# Side-chain recognition between a nanobody and a Lactobacillaceae protein

The target is a conserved cytosolic protein from Lactobacillaceae, or possibly one domain of it.

Target sequence: MNNYSYPIFPDWSKEELMDMMALYNAVESAYEDANGVNAEKVVKLYNRFREINPAKMEQKQIDRDFQNISDYSIYKTFQAATKAKTKNIRM

Starting nanobody, numbered sequentially along the chain: QVQLVESGGGLVQAGGSLRLSCAASGFTLSIYDSAWYRQAPGKEREWVAAIFFASGVIKYADSVKGRFTISRDNAKNTVYLQMNSLKPEDTAVYYCYVENGEDYWGQGTQVTVSA

This is the structural model for those sequences.
Amino acid sequence: MNNYSYPIFPDWSKEELMDMMALYNAVESAYEDANGVNAEKVVKLYNRFREINPAKMEQKQIDRDFQNISDYSIYKTFQAATKAKTKNIRM
Amino acid sequence: QVQLVESGGGLVQAGGSLRLSCAASGFTLSIYDSAWYRQAPGKEREWVAAIFFASGVIKYADSVKGRFTISRDNAKNTVYLQMNSLKPEDTAVYYCYVENGEDYWGQGTQVTVSA
């Protein structure tokens, strides 16, 4: 797991960076962890991600950059979480 | 079935004001994130303002801070953009945007600010 490769914007405050890293880790867990990740947690982190990065072009660029690095999609993980019928989701 | 209809655009002199409205049908606005975007001729669509459902946080692009105010009327299922102290560079088509796992865009309303 190589967190320094993930998209980081210099304009993020320390708190915002921590929240973005939590989202990245939650998406990784959705794909990699046998137990998946809590769906409600994903939704909360994604909502925070959109507050930190209000412009949709920035959101799409972050998701694209993350997917280029990790092969995982933030947006698809969020969609799965919003449709979840179980506490956890697994991608 | 989901529709967003913008209104309130038009021609206004610099320094003037306009209030844009975005009426939603087919869903309840108060449980979704809402935003305004704009696109000037030959330019990319840019974000202007947003209300986030979960937190109630409101944010603005730096270029409009202090001049524009986004608001929502839940009884009318409508989001607004109050635009004051308008400048010629605010000339654009303004789009209402709502997200609930999927993107919903209105058709846009033209705002033209003359010098």

All structures and effects on binding described here are computed predictions, and none has been measured.

1. Phe52→Val, in the nanobody's CDR2, lowers predicted affinity. In the starting design, which serves as the reference, the phenyl ring lies against the target's Arg50, Glu51 and Pro54. With valine, the complex cannot be modelled reliably. A short, branched side chain probably cannot cover the proline ring and the aliphatic stems of the two charged residues as a flat ring does.

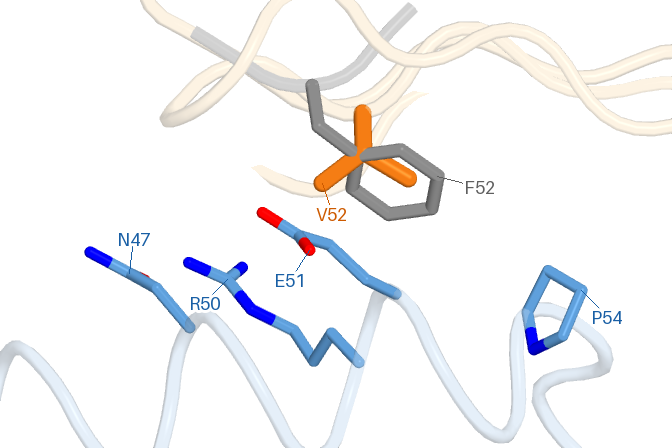
Phe52→Val near the target's Asn47, Arg50, Glu51 and Pro54, with the old side chain gray, the new one orange and target residues blue, as in all close-ups. Dashes in these pictures mark polar contacts in a single prediction; the text goes by what most predictions agree on, which may be fewer bonds.

2. Glu102→Val, in CDR3, leaves predicted affinity essentially unchanged. The glutamate only grazes the target's Tyr75, and the valine makes no lasting contact. A side chain so little engaged apparently has little to lose with its charge. The reference keeps Glu102.

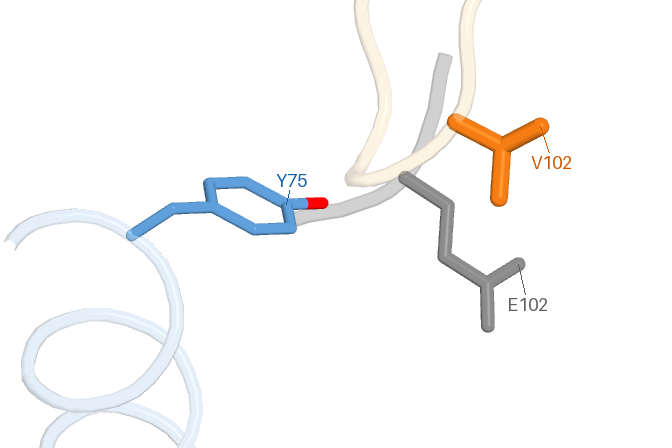
Glu102→Val beside the target's Tyr75.

3. Phe52→Trp and Ser55→Val are made together in CDR2, and the predicted effect is negative. In the reference, Phe52 rests on the target's Arg50, Glu51 and Pro54, while Ser55 hydrogen-bonds to Glu51. The new design has no dependable placement. The indole may be too bulky, and valine has no hydroxyl to offer the carboxylate, but the two effects cannot be separated.

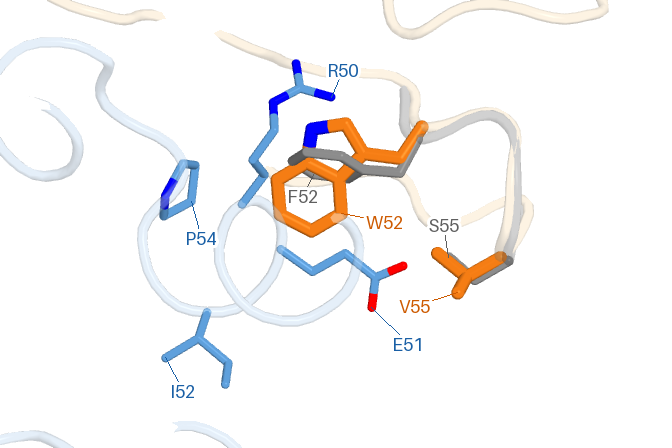
Phe52→Trp and Ser55→Val laid onto the reference pose, with the target's Arg50, Glu51, Ile52 and Pro54.

4. With Asp33→Tyr in CDR1, predicted affinity is lower. The aspartate sits against the target's Arg50 and forms a salt bridge with it, whereas the tyrosine design settles into no clear binding mode. An aromatic ring can stack on an arginine, but here it seems a poor exchange for a compact, negatively charged partner.

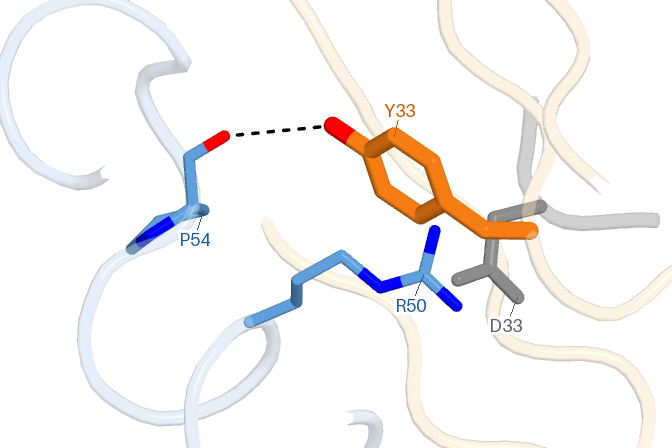
Asp33→Tyr with the target's Arg50 and Pro54.

5. Tyr32→Phe, also in CDR1, has a neutral predicted effect. Neither ring holds a steady contact with the target, so removing the hydroxyl presumably changes little at the interface of this design. Tyr32 stays in the reference.

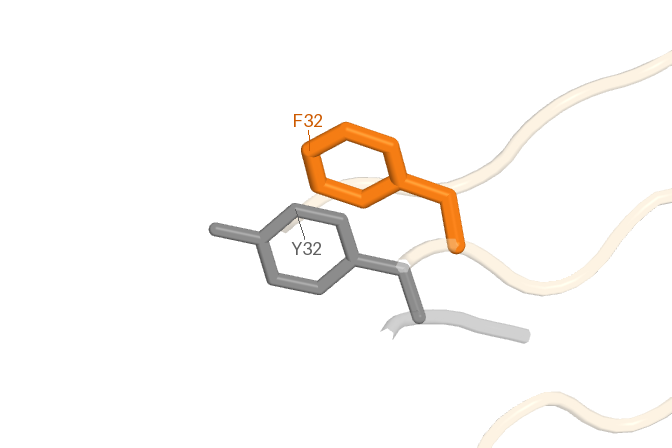
Tyr32→Phe, with no target residue close enough to be drawn.

6. The CDR3 substitution Asp103→Arg gives a lower predicted affinity. Asp103 forms a salt bridge with the target's Lys56, and with arginine in its place the arrangement of the complex becomes uncertain. The likely cause is the reversal of charge, which removes an attraction and brings a long cationic side chain toward the lysine.

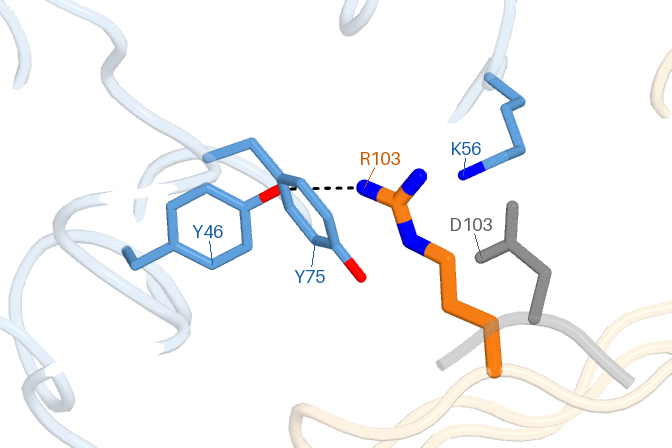
Asp103→Arg among the target's Tyr46, Lys56 and Tyr75.

7. For Glu99→Val, in CDR3, the predicted effect is negative. Glu99 lies along the target's Arg50 and pairs with its charge, joining the nanobody's Asp33 around the same guanidinium group. No trustworthy pose emerges for the valine design. Valine is both shorter and uncharged, so lost reach and lost charge are each plausible explanations.

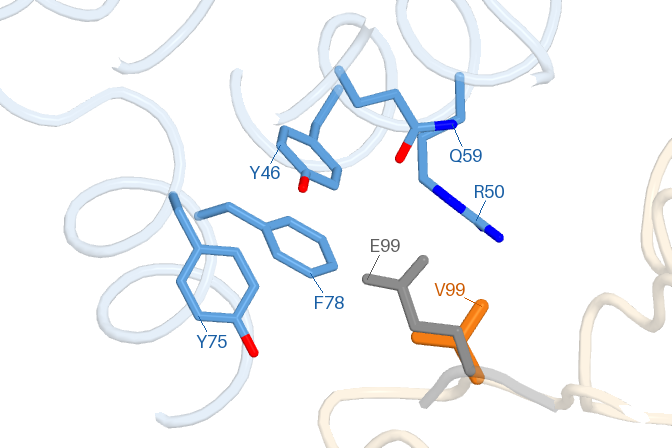
Glu99→Val laid onto the reference pose, with the target's Tyr46, Arg50, Gln59, Tyr75 and Phe78.

8. Phe52→Lys, in CDR2, results in lower predicted affinity. The ring's packing on the target's Arg50, Glu51 and Pro54 gives way to a complex that cannot be placed with confidence. Lysine could in principle pair with Glu51, but it would also lie near Arg50, and its flexible chain offers no broad face to the proline. As with valine, the missing ring is the probable cost.

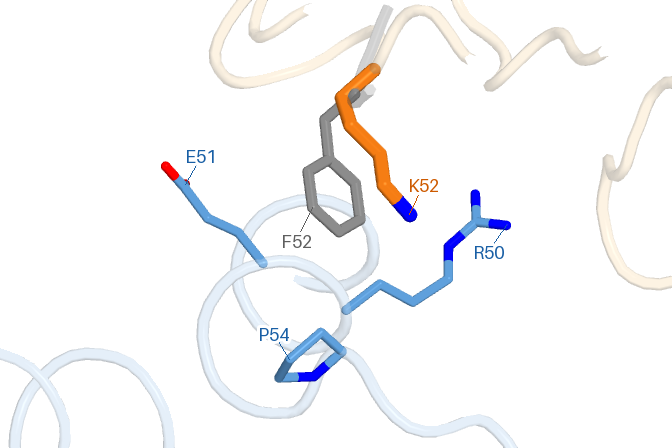
Phe52→Lys facing the target's Arg50, Glu51 and Pro54.

9. Predicted affinity falls with Lys59→Met, in CDR2. The lysine donates a hydrogen bond to the backbone of the target's Glu51, and the methionine design has no well-defined pose. Methionine is similar in length but lacks the ammonium group, which suggests that the polar, charged tip is what matters here.

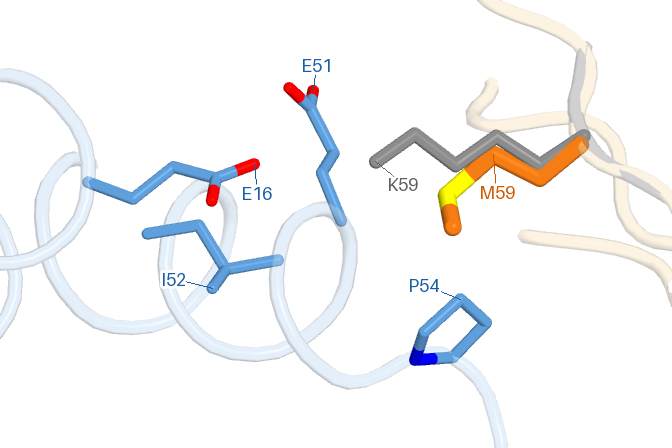
Lys59→Met laid onto the reference pose, with the target's Glu16, Glu51, Ile52 and Pro54.

10. Phe52→Leu in CDR2 and Glu99→Lys in CDR3 together have a negative predicted effect. Both original residues meet the target's Arg50, the phenylalanine by packing and the glutamate by a salt bridge as well. The pair leaves the binding mode unresolved. Leucine gives up the flat ring and lysine sets a positive charge near the arginine, so either could be responsible.

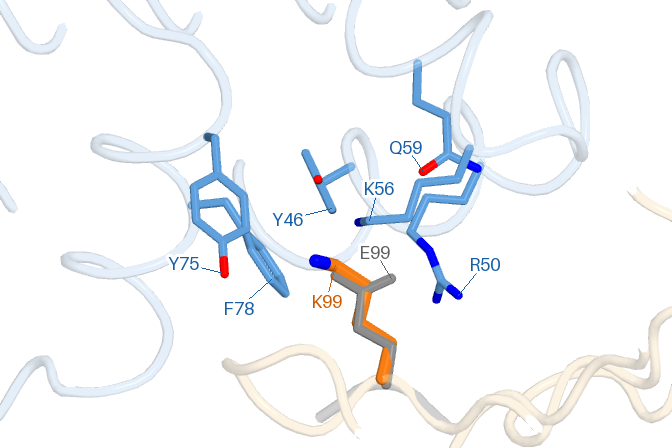
Glu99→Lys laid onto the reference pose, with the target's Tyr46, Arg50, Lys56, Gln59, Tyr75 and Phe78.

11. Glu99→Leu, in CDR3, lowers predicted affinity. The glutamate's packing and salt bridge with the target's Arg50 again yield to an uncertain complex. Leucine reaches farther than valine and fares similarly, which points to the carboxylate as the feature that hydrocarbon bulk cannot replace.

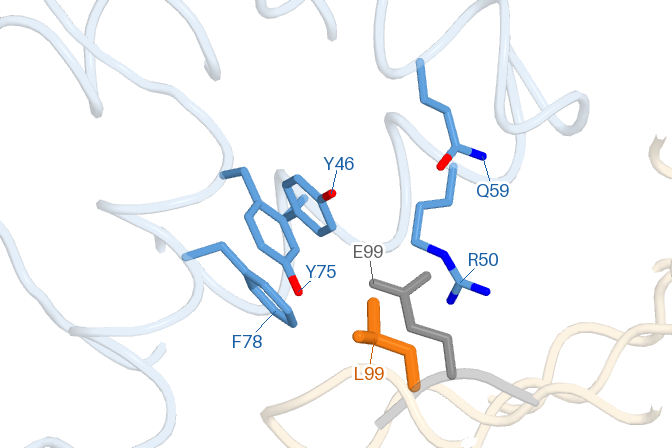
Glu99→Leu amid the target's Tyr46, Arg50, Gln59, Tyr75 and Phe78.

12. The predicted effect of Val57→Phe, in CDR2, is negative. Valine makes only glancing contact with the target's Glu51, yet the phenylalanine design cannot be positioned reliably. So slight a contact does not explain the result, although the larger ring may crowd the loop or the nearby glutamate.

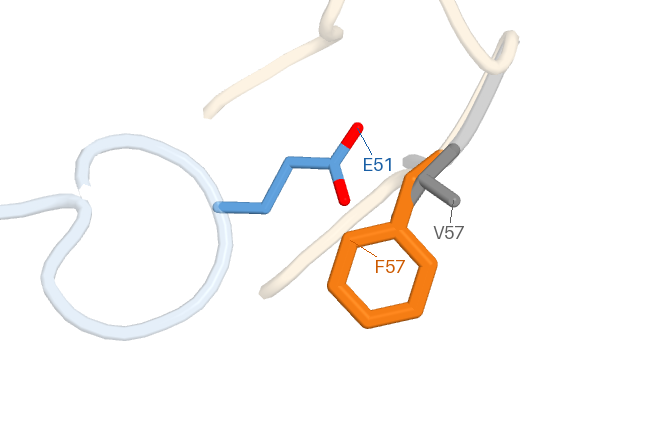
Val57→Phe next to the target's Glu51.

13. When Ser55→Arg in CDR2 is combined with Glu99→Gln in CDR3, predicted affinity is lower. The substitutions replace a hydrogen-bond donor to the target's Glu51 and a salt-bridge partner of its Arg50, and no convincing pose results. Glutamine keeps the shape of glutamate without the charge, while arginine is far larger than serine. The design does not show how much each contributes.

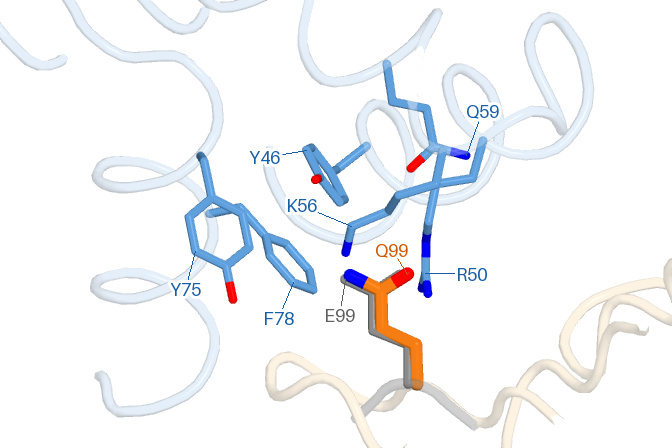
Glu99→Gln with the target's Tyr46, Arg50, Lys56, Gln59, Tyr75 and Phe78.

14. Ser55→Lys, made alone in CDR2, has a negative predicted effect. Serine hydrogen-bonds to the target's Glu51, and although lysine is complementary in charge, its design finds no secure placement. A short donor probably suits the spacing, whereas a long chain may overshoot the carboxylate. Opposite charges help only when the geometry lets them meet.

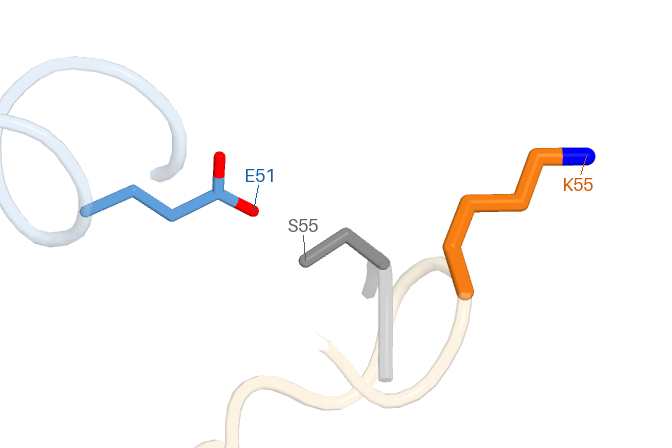
Ser55→Lys beside the target's Glu51.

15. With Asp33→Glu in CDR1, predicted affinity is much higher. Like the aspartate, the glutamate packs against the target's Arg50 and forms a salt bridge with it. The differences lie elsewhere: the nanobody's Tyr32 now rests on the target's Val43, Phe78 and Thr82, while its Glu99 stops packing on Arg50. The extra methylene plausibly preserves the ion pair while letting the nanobody settle with its tyrosine on that largely nonpolar patch. Set beside Asp33→Tyr, this suggests that the position needs both negative charge and suitable reach. This design becomes the reference.

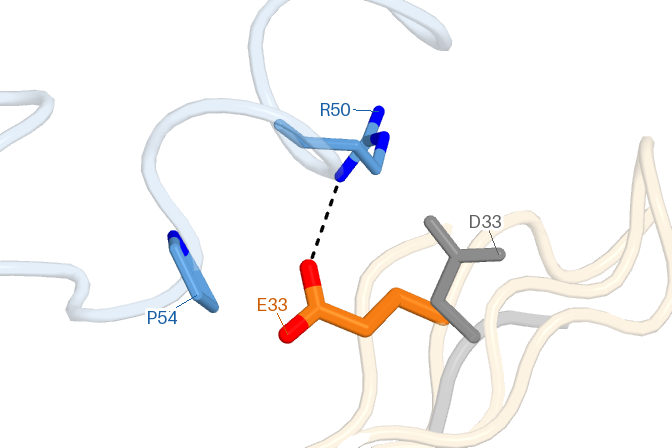
Asp33→Glu with the target's Arg50 and Pro54.

16. Gly101→Asp, in CDR3, lowers predicted affinity sharply. In the reference, the glycine backbone hydrogen-bonds to the target's Tyr75 and Gln79, and the aspartate keeps only the bond to Gln79. The nanobody's Glu99 loses its hydrogen bond to Tyr75 and its packing on Phe78, instead packing on Arg50 and pairing with Lys56. Its Glu102 also loses a hydrogen bond to Gln79. Adding a side chain seems to displace a loop that glycine allows to lie close to the target helix, and the new contacts do not appear to compensate.

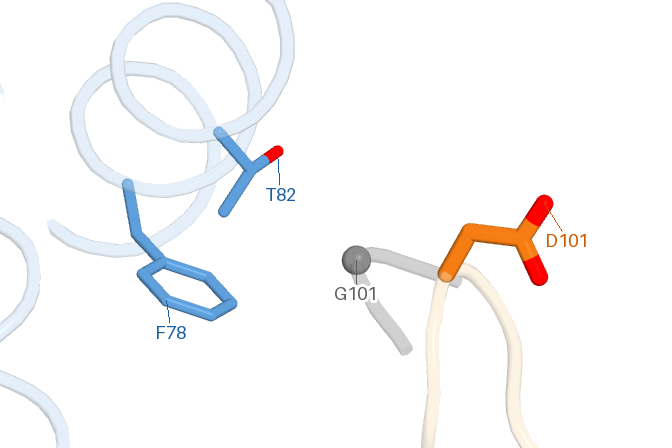
Gly101→Asp near the target's Phe78 and Thr82.

17. Tyr97→Thr and Gly101→Phe, both in CDR3, have a strongly negative predicted effect. Tyr97 packs on the target's Lys56 and hydrogen-bonds to it, whereas threonine makes no persistent contact. Phe101 lies on the target's Thr82 but lacks the glycine's backbone bonds to Tyr75 and Gln79. The nanobody's Glu99 and Asp103 gain contacts with Lys56, while its Tyr32 leaves Val43, Phe78 and Thr82. The result fits a need for glycine at 101, although the loss of Tyr97 may matter as much.

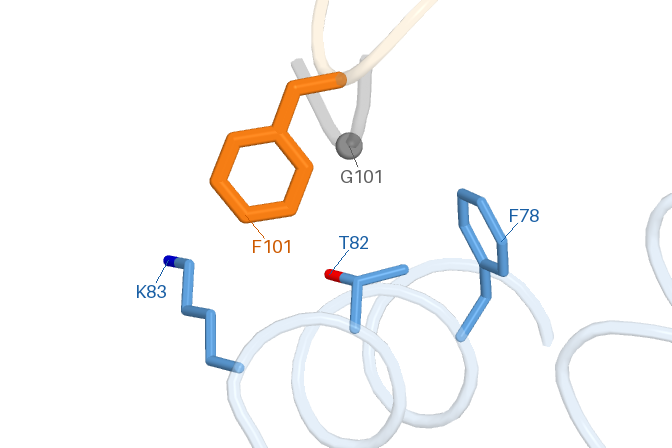
Gly101→Phe with the target's Phe78, Thr82 and Lys83.

18. Predicted affinity is lower with Tyr32→Asn in CDR1. The tyrosine covers the target's Val43, Phe78 and Thr82, while asparagine merely brushes Asn47, Arg50 and Phe78. The nanobody's Ala54 also loses its packing on Asn47, and its Glu99 and Asp103 lose hydrogen bonds to Tyr75. A small amide probably cannot fill the space the ring occupies. The neutral result for Tyr32→Phe is no contradiction, since that substitution keeps a ring and belongs to a design in which the position is not engaged.

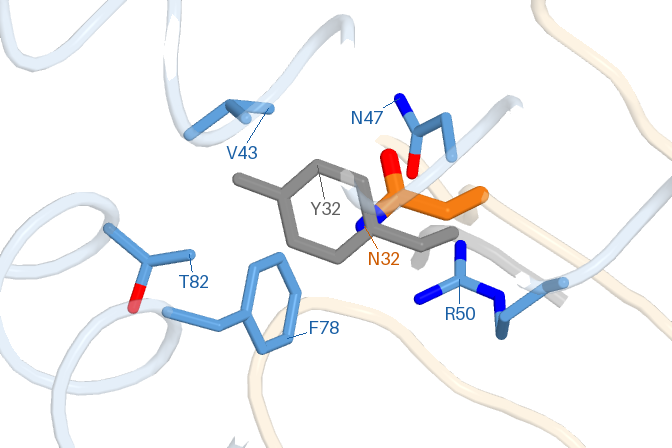
Tyr32→Asn among the target's Val43, Asn47, Arg50, Phe78 and Thr82.

19. For Leu29→Tyr together with Ser30→Pro, in CDR1, the predicted effect is positive. Neither position makes steady contact with the target before or after, and the nanobody's Glu99 loses its hydrogen bond to the target's Tyr75, so the contacts do not account for the gain. Proline restricts the backbone and might steady the loop bearing Tyr32 and Glu33, but neither substitution is tested alone. Both are carried forward.

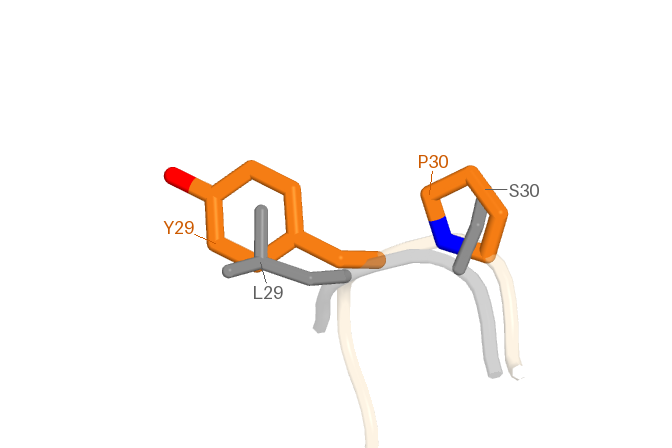
Leu29→Tyr and Ser30→Pro, with no target residue near enough to be drawn.

This last design is the best overall. It differs from the start by Leu29→Tyr, Ser30→Pro and Asp33→Glu, and its predicted affinity is much higher, although the modelled interface is only moderately certain.

Final nanobody: QVQLVESGGGLVQAGGSLRLSCAASGFTYPIYESAWYRQAPGKEREWVAAIFFASGVIKYADSVKGRFTISRDNAKNTVYLQMNSLKPEDTAVYYCYVENGEDYWGQGTQVTVSA

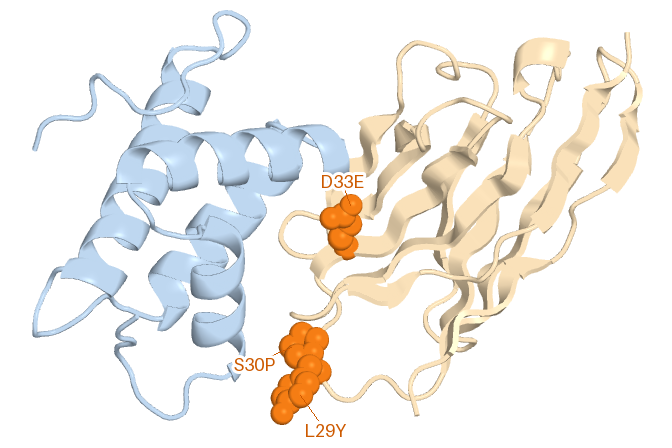
The final complex, with the target pale blue, the nanobody pale orange and the side chains that differ from the start as orange spheres.

The predictions favor a binder that meets the target's Arg50 and Lys56 with carboxylates. For Arg50, these are Glu33, preferred over aspartate, and Glu99, which also packs on the target's Phe78. For Lys56, Asp103 supplies the charge, while Tyr97 and the framework residue Tyr37 add packing and hydrogen bonds.

Aromatic rings are favored on the flanking surfaces. The nanobody's Tyr32 covers the target's Val43, Phe78 and Thr82, and its Phe52 covers Arg50, Glu51 and Pro54. Its framework residue Trp47, never varied, lies on Pro54 and Ala55. The target's Glu51 is best served by the short hydroxyl of Ser55 at its side chain and by Lys59 at its backbone. Glycine at nanobody position 101 appears to let CDR3 approach the target's Gln79, with Glu102 reaching Gln79 and Lys83 in the final model. The Tyr29 and Pro30 pair is favored without touching the target.

The predictions argue against removing or reversing the binder's negative charges at 33, 99 and 103, giving up the rings at 32 and 52, or replacing Lys59 with a nonpolar chain. They also disfavor added bulk at 55, 57 and 101, even where the new side chain looks chemically complementary.